Q: An aspartate on a helix of Natrialba cytidine deaminase lies against a nanobody's arginines. What does the surface around it want from a binder?

The target is: MTDPNDDLLEAAREIQSAAHVPYSEYRVGAAIETESGEVFVGCNIENANFSNSLHAEEVAIAEAVKNGHREFVRIAVSSGRRDGVTPCGMCRQTLSEFCKPDLEVICDEGESEEPSVYTLGELLPDTISQETLE

The starting nanobody is: EVQLAESGGGLVEPGGSLRLSCAASGRAANALRKGWGRQAPGKQRELVATIALFGRAEYVDSVKGRFTISRDNAKNTVYLQMNSLKPEDTAVYYCNAIQYGRGGEEYLSWGQGTQVTVSS

Predicted complex (target, then binder):
């Protein structure tokens, strides 16, 4: 019996190794699952100008969007540190562009701990969205 | 439409080896977990091996140590290396993709199958 959250979180953990992090050495991985059951992964890409760095979550959703996907059911996020990583404010806003408030956000708490599971709506109660702009 | 296309089956002597291949396309190509099942004559289909996106494999006890599942994500291909084959491994072998619905329910997509026959 396989828990989909466990498999998705494993993918997020594994993709960390591909991160480009010469400045911080702080690796982050993300895996996003589409409504059709396809999975896309991303890792962070640091820039000497940190405000221009690409976040793992954004890389994952960009790959999915590039491949024609617009509907998502869950995303997992993991870092090499055990500080309880969640998507940053900018990543949450990017996710809200494509994802409904019920998107499951699975956050790695470490190998020996249960992951924290939120909805996107819990993480971004006052989001700027297509609905808000209309 | 999901497309899973198996190949590599055949007739082999006991103790022999075969390598099965499965080409995945459509939504099966990027499935989080893929695997192999088999159906012997008069029996229900059973899962044999599964493999996660980055290679973590699980096997049923009857094939542990003899079968090895692997995947090449760049080619959307899953392999089953079968060694030390026994007559009881005779079955139609099916590739699968394991996917999950919005509520987390598991469902499997299957290919058409490839026959493996182990006999002298």
């Amino acid at each position: 019996m396989t828990d989909p959250n466990d498999d998705l979180l494993e993918a997020a953990r594994e993709i960390q190794s591909a991160a480009h992090v010469p400045y911080s050495e702080y690796r982050v991985g993300a895996a996003i699952e589409t409504e059709s059951g396809e999975v896309f992964v991303g890792c962070n890409i640091e820039n000497a100008n940190f405000s221009n760095s690409l976040h793992a979550e954004e890389v994952a959703i960009a790959e999915a969007v590039k491949n024609g996907h617009r509907e998502f059911v869950r995303i997992a996020v993991s870092s090499g540190r055990r500080d309880g990583v969640t998507p940053c404010g900018m990543c949450r806003q990017t996710l809200s562009e494509f994802c409904k408030p019920d998107l499951e956000v699975i956050c790695d708490e470490g190998e020996s701990e249960e992951p924290s599971v939120y909805t996107l709506g819990e993480l971004l109660p006052d989001t700027i969205s297509q609905e808000t702009l209309e | 439409e999901v497309q899973l296309a198996e190949s590599g089956g055949g007739l082999v002597e006991p103790g022999g080896s075969l390598r099965l291949s499965c080409a995945a396309s459509g939504r099966a190509a990027n499935a989080l977990r893929k695997g192999w099942g088999r159906q012997a004559p008069g029996k229900q289909r059973e899962l044999v091996a599964t493999i996660a996106l980055f290679g973590r494999a699980e096997y049923v006890d009857s094939v542990k140590g003899r079968f090895t599942i692997s995947r090449d994500n760049a080619k959307n291909t899953v392999y089953l290396q079968m060694n030390s084959l026994k007559p009881e491994d005779t079955a139609v072998y099916y590739c699968n993709a394991i996917q999950y619905g919005r509520g987390g329910e598991e469902y499997l997509s299957w290919g058409q199958g490839t026959q493996v026959t182990v006999s002298s």

A: Every structure and binding effect here is computed, not measured. Numbering runs sequentially along each chain, not by an antibody scheme. Each step mutates the working design, the best nanobody so far.

Q: If F54I goes into CDR2, is the complex more or less stable?

A: Much less stable, by prediction. F54 rests against the target's helical A11, E14 and I15, while the isoleucine variant has no reliable pose. The patch may need a broad, flat ring.

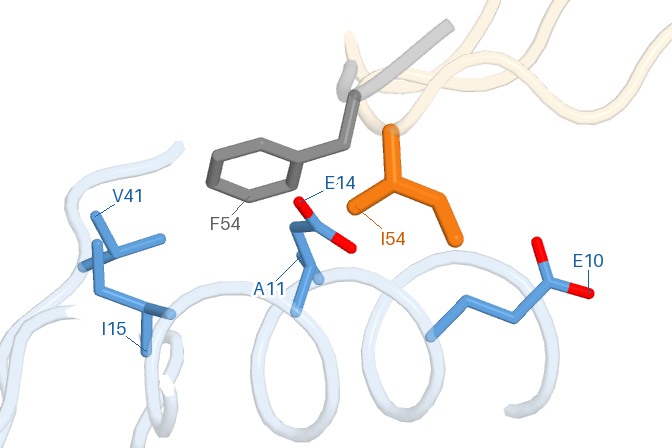
F54I, with the old side chain gray, the new one orange, and target E10, A11, E14, I15 and V41 blue. In every panel, a dashed line is a polar contact in that particular model; the discussion ignores those that don't recur across predictions.

Q: Does L32Y/F54Y show enhanced affinity?

A: No, predicted affinity is greatly diminished. CDR1's L32 normally nestles against target D7, L8 and V39, but this variant cannot be placed confidently. Crowding at 32 or the added hydroxyl at 54 could be responsible.

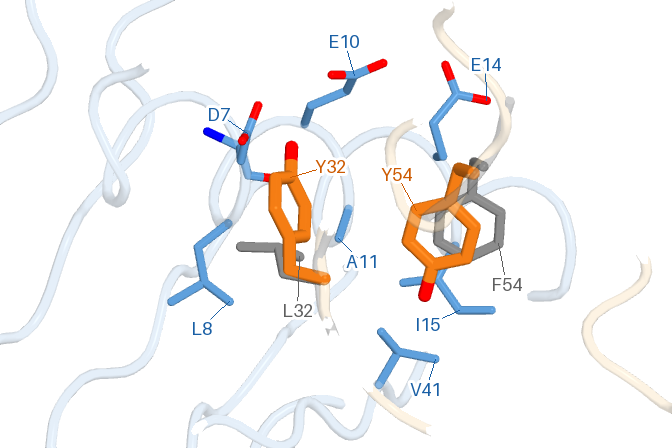
L32Y/F54Y overlaid on the earlier pose, near target D7, L8, A11 and I15.

Q: Is binding gained or reduced with R56L?

A: Sharply reduced in the model, with no dependable pose. R56 in CDR2 forms salt bridges with target D7 and E10, so this acidic helix probably favors a positive neighbor.

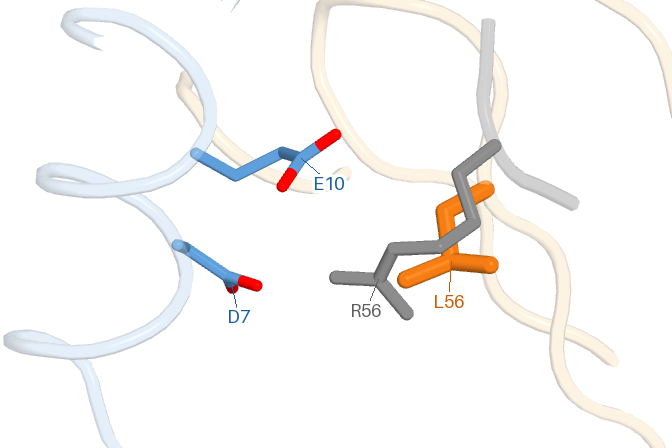
R56L beside target D7 and E10.

Q: Would E106D/Y107F in CDR3 make the complex more or less stable?

A: Less stable, as computed. Position 107 stops brushing target S36, and 106, previously free, grazes target M1. Binder N30 and R102 also lose hydrogen bonds to target E38 and R74 respectively, suggesting an indirect effect on the loops.

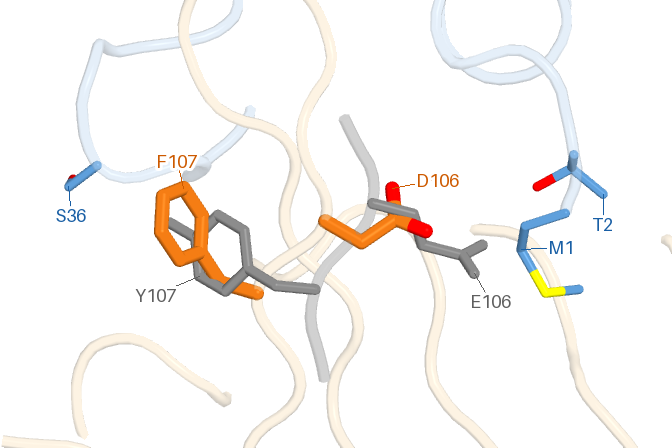
E106D/Y107F with target M1, T2 and S36.

Q: Does L32Y/A52F enhance affinity?

A: No, expected affinity falls steeply, and no clear pose emerges. A52 only skims target E10, while L32 already fits against the target. Either new ring might be too bulky.

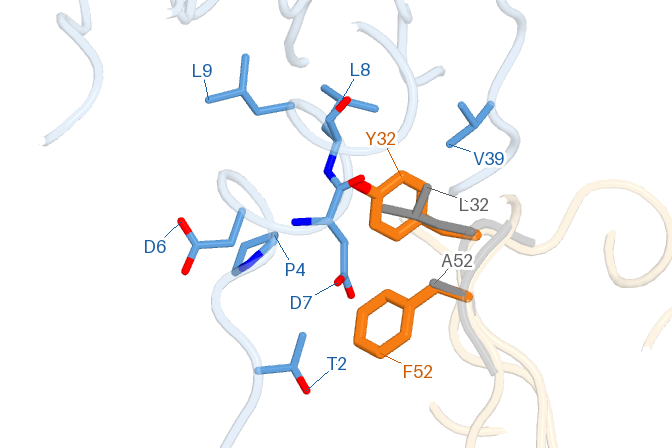
L32Y/A52F overlaid on the earlier pose, near target D7, L8 and V39.

Q: Is binding gained or reduced with R56K/Q99S?

A: Neither; predicted binding is about unchanged, and the working design stays. K56 gives up arginine's salt bridges, and CDR3 position 99 trades a hydrogen bond to target S36's backbone for packing against G37. Positive charge at 56 may matter more than the bridges, though S99 could be compensating.

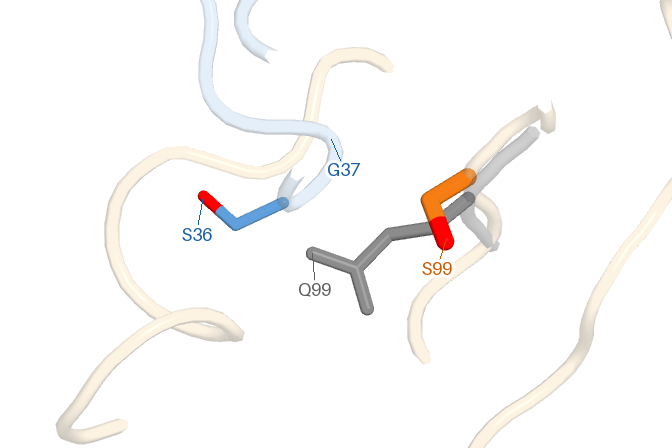
Q99S beside target S36 and G37.

Q: With R33S/G101P, is the complex more or less stable?

A: Far less stable in the prediction, with no trustworthy placement. R33 ordinarily pairs with target D7, and G101's backbone hydrogen-bonds to target R74. Losing the charge or stiffening the loop with proline could each explain it.

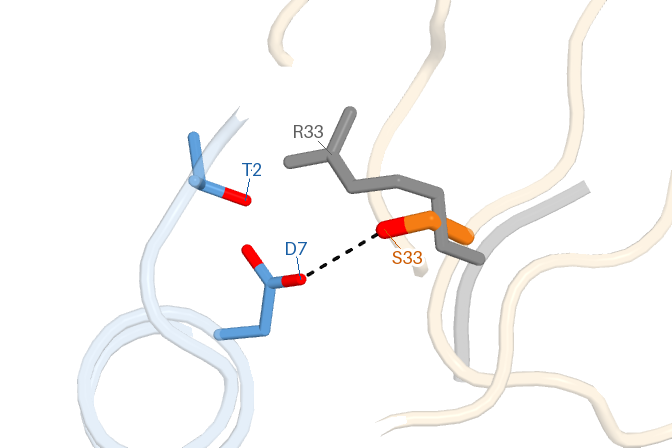
R33S beside target T2 and D7.

Q: Does R33H/R56Y improve affinity?

A: No, modelled affinity drops greatly and the pose is uncertain. Both arginines bridging to target D7 are gone, which fits a preference for positive charge without isolating either position.

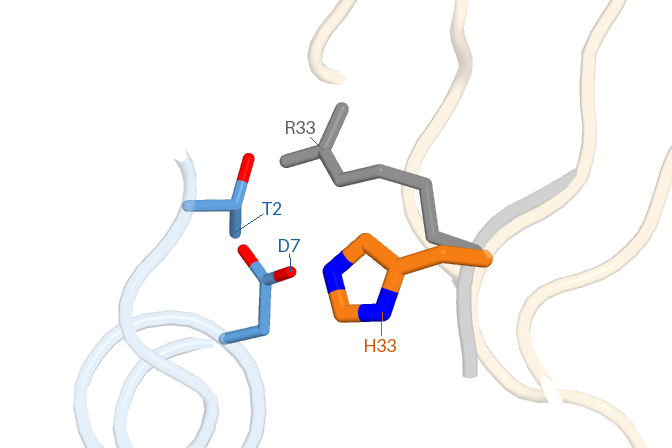
R33H overlaid on the earlier pose, near target T2 and D7.

Q: Is binding gained or reduced with A52L?

A: Gained, by prediction, so A52L joins the working design. Where alanine hardly reaches target E10, leucine lies against D7 and E10, probably filling a gap along their carbon portions. Binder R33 and Y100 also pick up contacts with target T2, although R56 loses its bridge to D7.

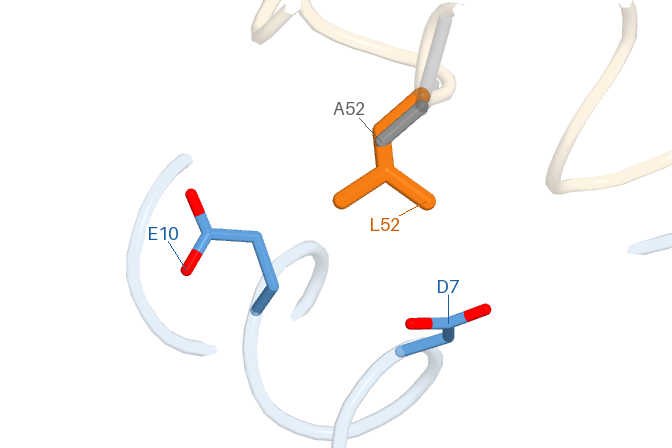
A52L beside target D7 and E10.

Q: Would R27Y/E106D leave the complex more or less stable?

A: Less stable, as modelled. R27's packing against target S36 gives way to tyrosine's glancing contact with S36 and E38, while 106 stays peripheral. Looser packing or lost charge may matter, but E106D's share is unknown.

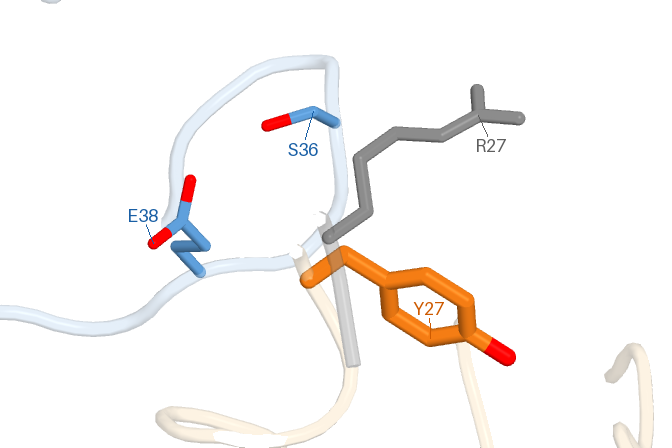
R27Y beside target S36 and E38.

Q: Does N30S show enhanced affinity?

A: No, computed affinity is diminished. N30 in CDR1 hydrogen-bonds to target E38 and pairs backbone to backbone with V39. Serine keeps only the packing against E38, and is perhaps too short to secure the loop on this strand.

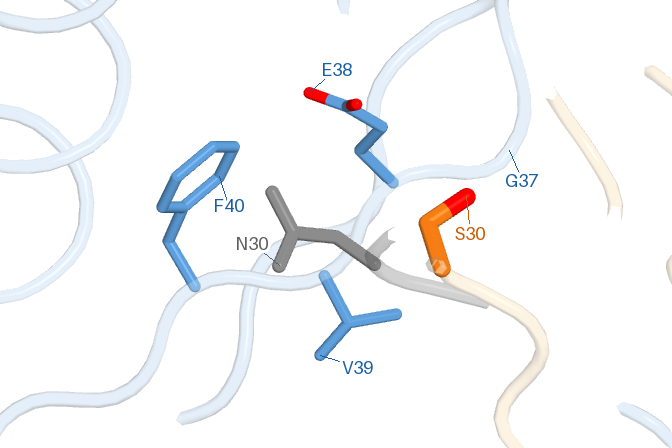
N30S with target G37, E38, V39 and F40.

Q: Is binding gained or reduced with Y100L?

A: Heavily reduced in the prediction, leaving no convincing pose. In the working design, Y100 sits against target P4 and hydrogen-bonds to T2, D7 and, through backbone, R74. Leucine lacks both ring and hydroxyl, which likely unseats CDR3.

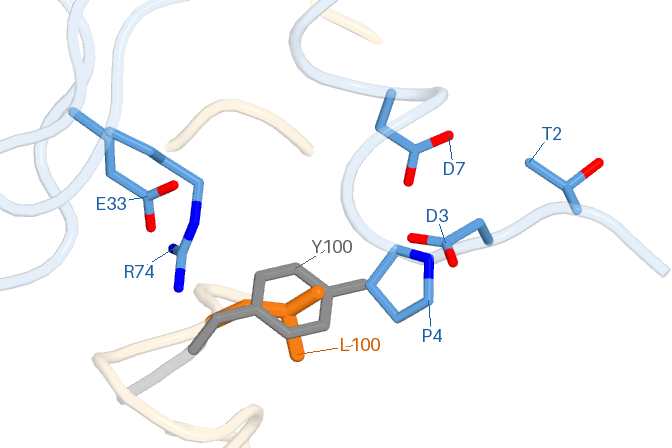
Y100L with target T2, P4, D7 and R74.

Q: If L52S goes in, is the complex more or less stable?

A: Less stable, the model suggests. Serine hydrogen-bonds to target E10 but surrenders leucine's packing, and binder F54 loses touch with target V41. Nonpolar bulk seems worth more here than a polar bond.

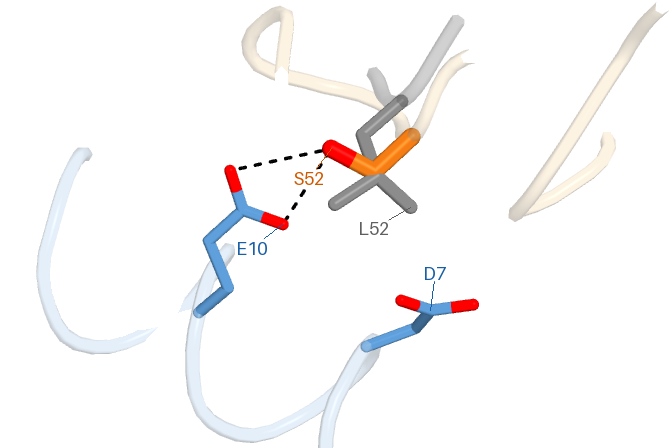
L52S beside target D7 and E10.

Q: Does R102H raise affinity?

A: No, predicted affinity falls. Histidine still meets target V73 but lacks arginine's salt bridges to target E35 and D102. Those apparently outweigh any repulsion from the target's nearby K100.

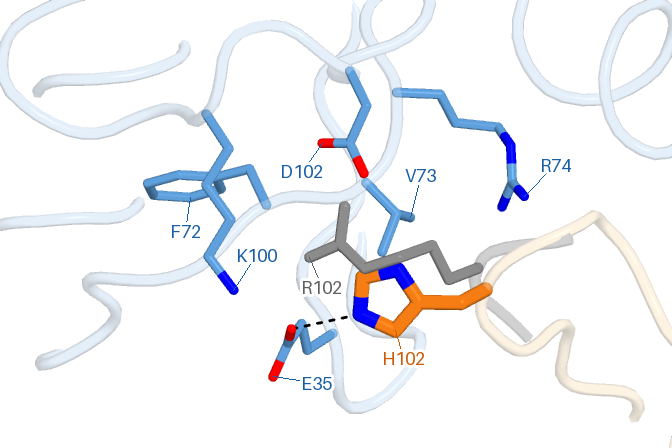
R102H with target E35, V73, K100 and D102.

Q: Is binding gained or reduced with Q99H?

A: Gained, as computed, and Q99H is carried forward. Its own contacts don't explain why: glutamine's hydrogen bond becomes a light touch on target S36 and G37. The benefit may come through binder R27, which now hydrogen-bonds to S36's backbone and leans on E38.

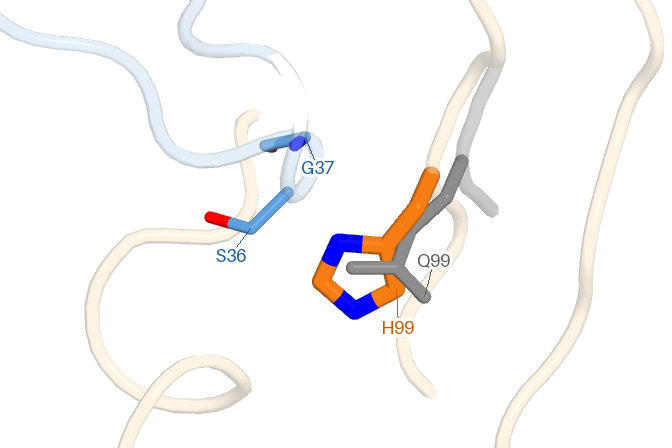
Q99H beside target S36 and G37.

Q: Would the complex be more or less stable with F54N/G101E?

A: Much less stable by prediction, with no settled pose. Asparagine removes the ring covering target A11, E14, I15 and V41, and glutamate may disturb the backbone that meets target R74. Their effects cannot be separated.

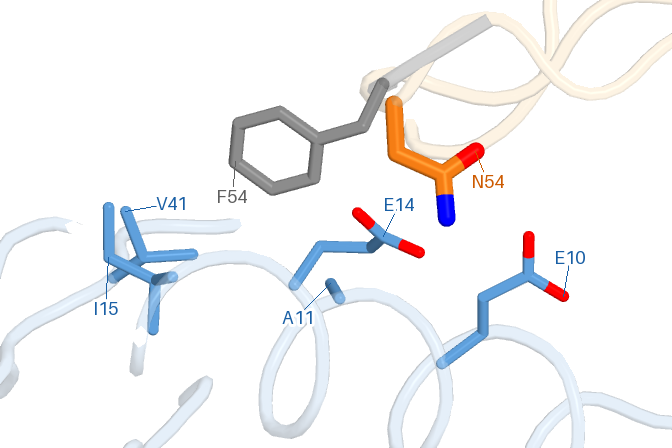
F54N overlaid on the earlier pose, near target A11, E14, I15 and V41.

Q: Does N30G/Y100L enhance affinity over the working design?

A: No, expected affinity is far lower and the placement is unreliable. The side chains that hydrogen-bond to target E38, T2 and D7 are replaced. Y100L alone does similar damage, so it may suffice here.

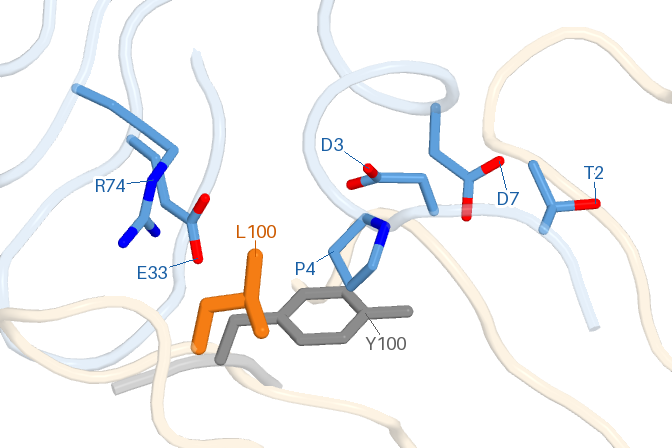
Y100L near target T2, P4, D7 and R74.

Q: Is binding gained or reduced with L32A/G104K?

A: Gained in the model, and both mutations enter the working design. A32 keeps target V39 but releases D7 and L8. Where glycine merely grazes target P4 and R74, binder K104 presses against P4 and forms a salt bridge with target E104. Binder R33 gains packing against D7, while Y100 loses its hydrogen bonds to T2 and D7. The new bridge is a plausible cause, but neither mutation appears alone.

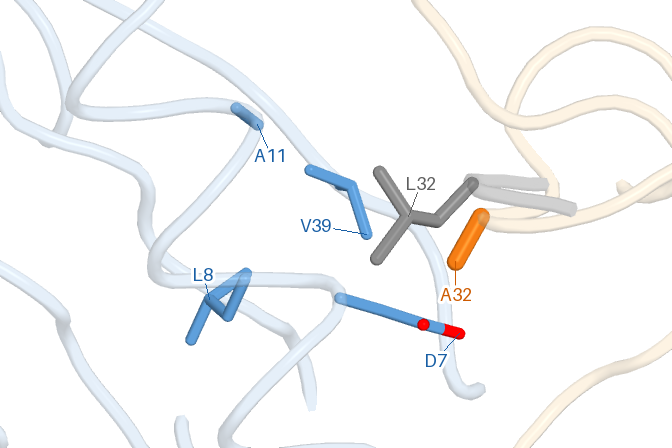
L32A with target D7, L8, A11 and V39.

Q: Which design comes out best overall?

A: The one carrying L32A/A52L/Q99H/G104K, predicted to bind far better than the start, with a confidently modelled interface.

Its sequence is: EVQLAESGGGLVEPGGSLRLSCAASGRAANAARKGWGRQAPGKQRELVATILLFGRAEYVDSVKGRFTISRDNAKNTVYLQMNSLKPEDTAVYYCNAIHYGRGKEEYLSWGQGTQVTVSS

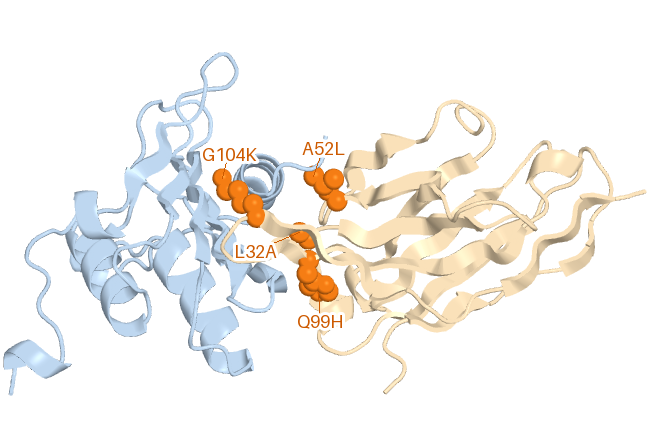
The whole final complex, target pale blue and binder pale orange, with side chains that differ from the start as orange spheres.

Q: So what does this target want from a binder?

A: The predictions favor positive side chains facing its acids: binder R33 at target D7, R56 at E10, R102 at E35 and D102, and probably K104 at E104. Lysine at 56 is tolerated, at least alongside Q99S.

They also favor well-fitted packing: phenylalanine at binder 54 over the helix, leucine at 52 against target D7 and E10, and tyrosine at 100 on P4, where the ring seems to matter more than its hydrogen bonds. Along target S36 to F40, they prefer asparagine at binder 30 and histidine at 99, with R27 alongside. Alanine suffices at 32 when paired with K104.

They argue against stripping positive charge, replacing the rings at 54 or 100 with branched aliphatic side chains, or shrinking 30 or 52 to serine. Tyrosine at 32 and replacements for G101 also look risky, though that evidence comes only from paired mutations.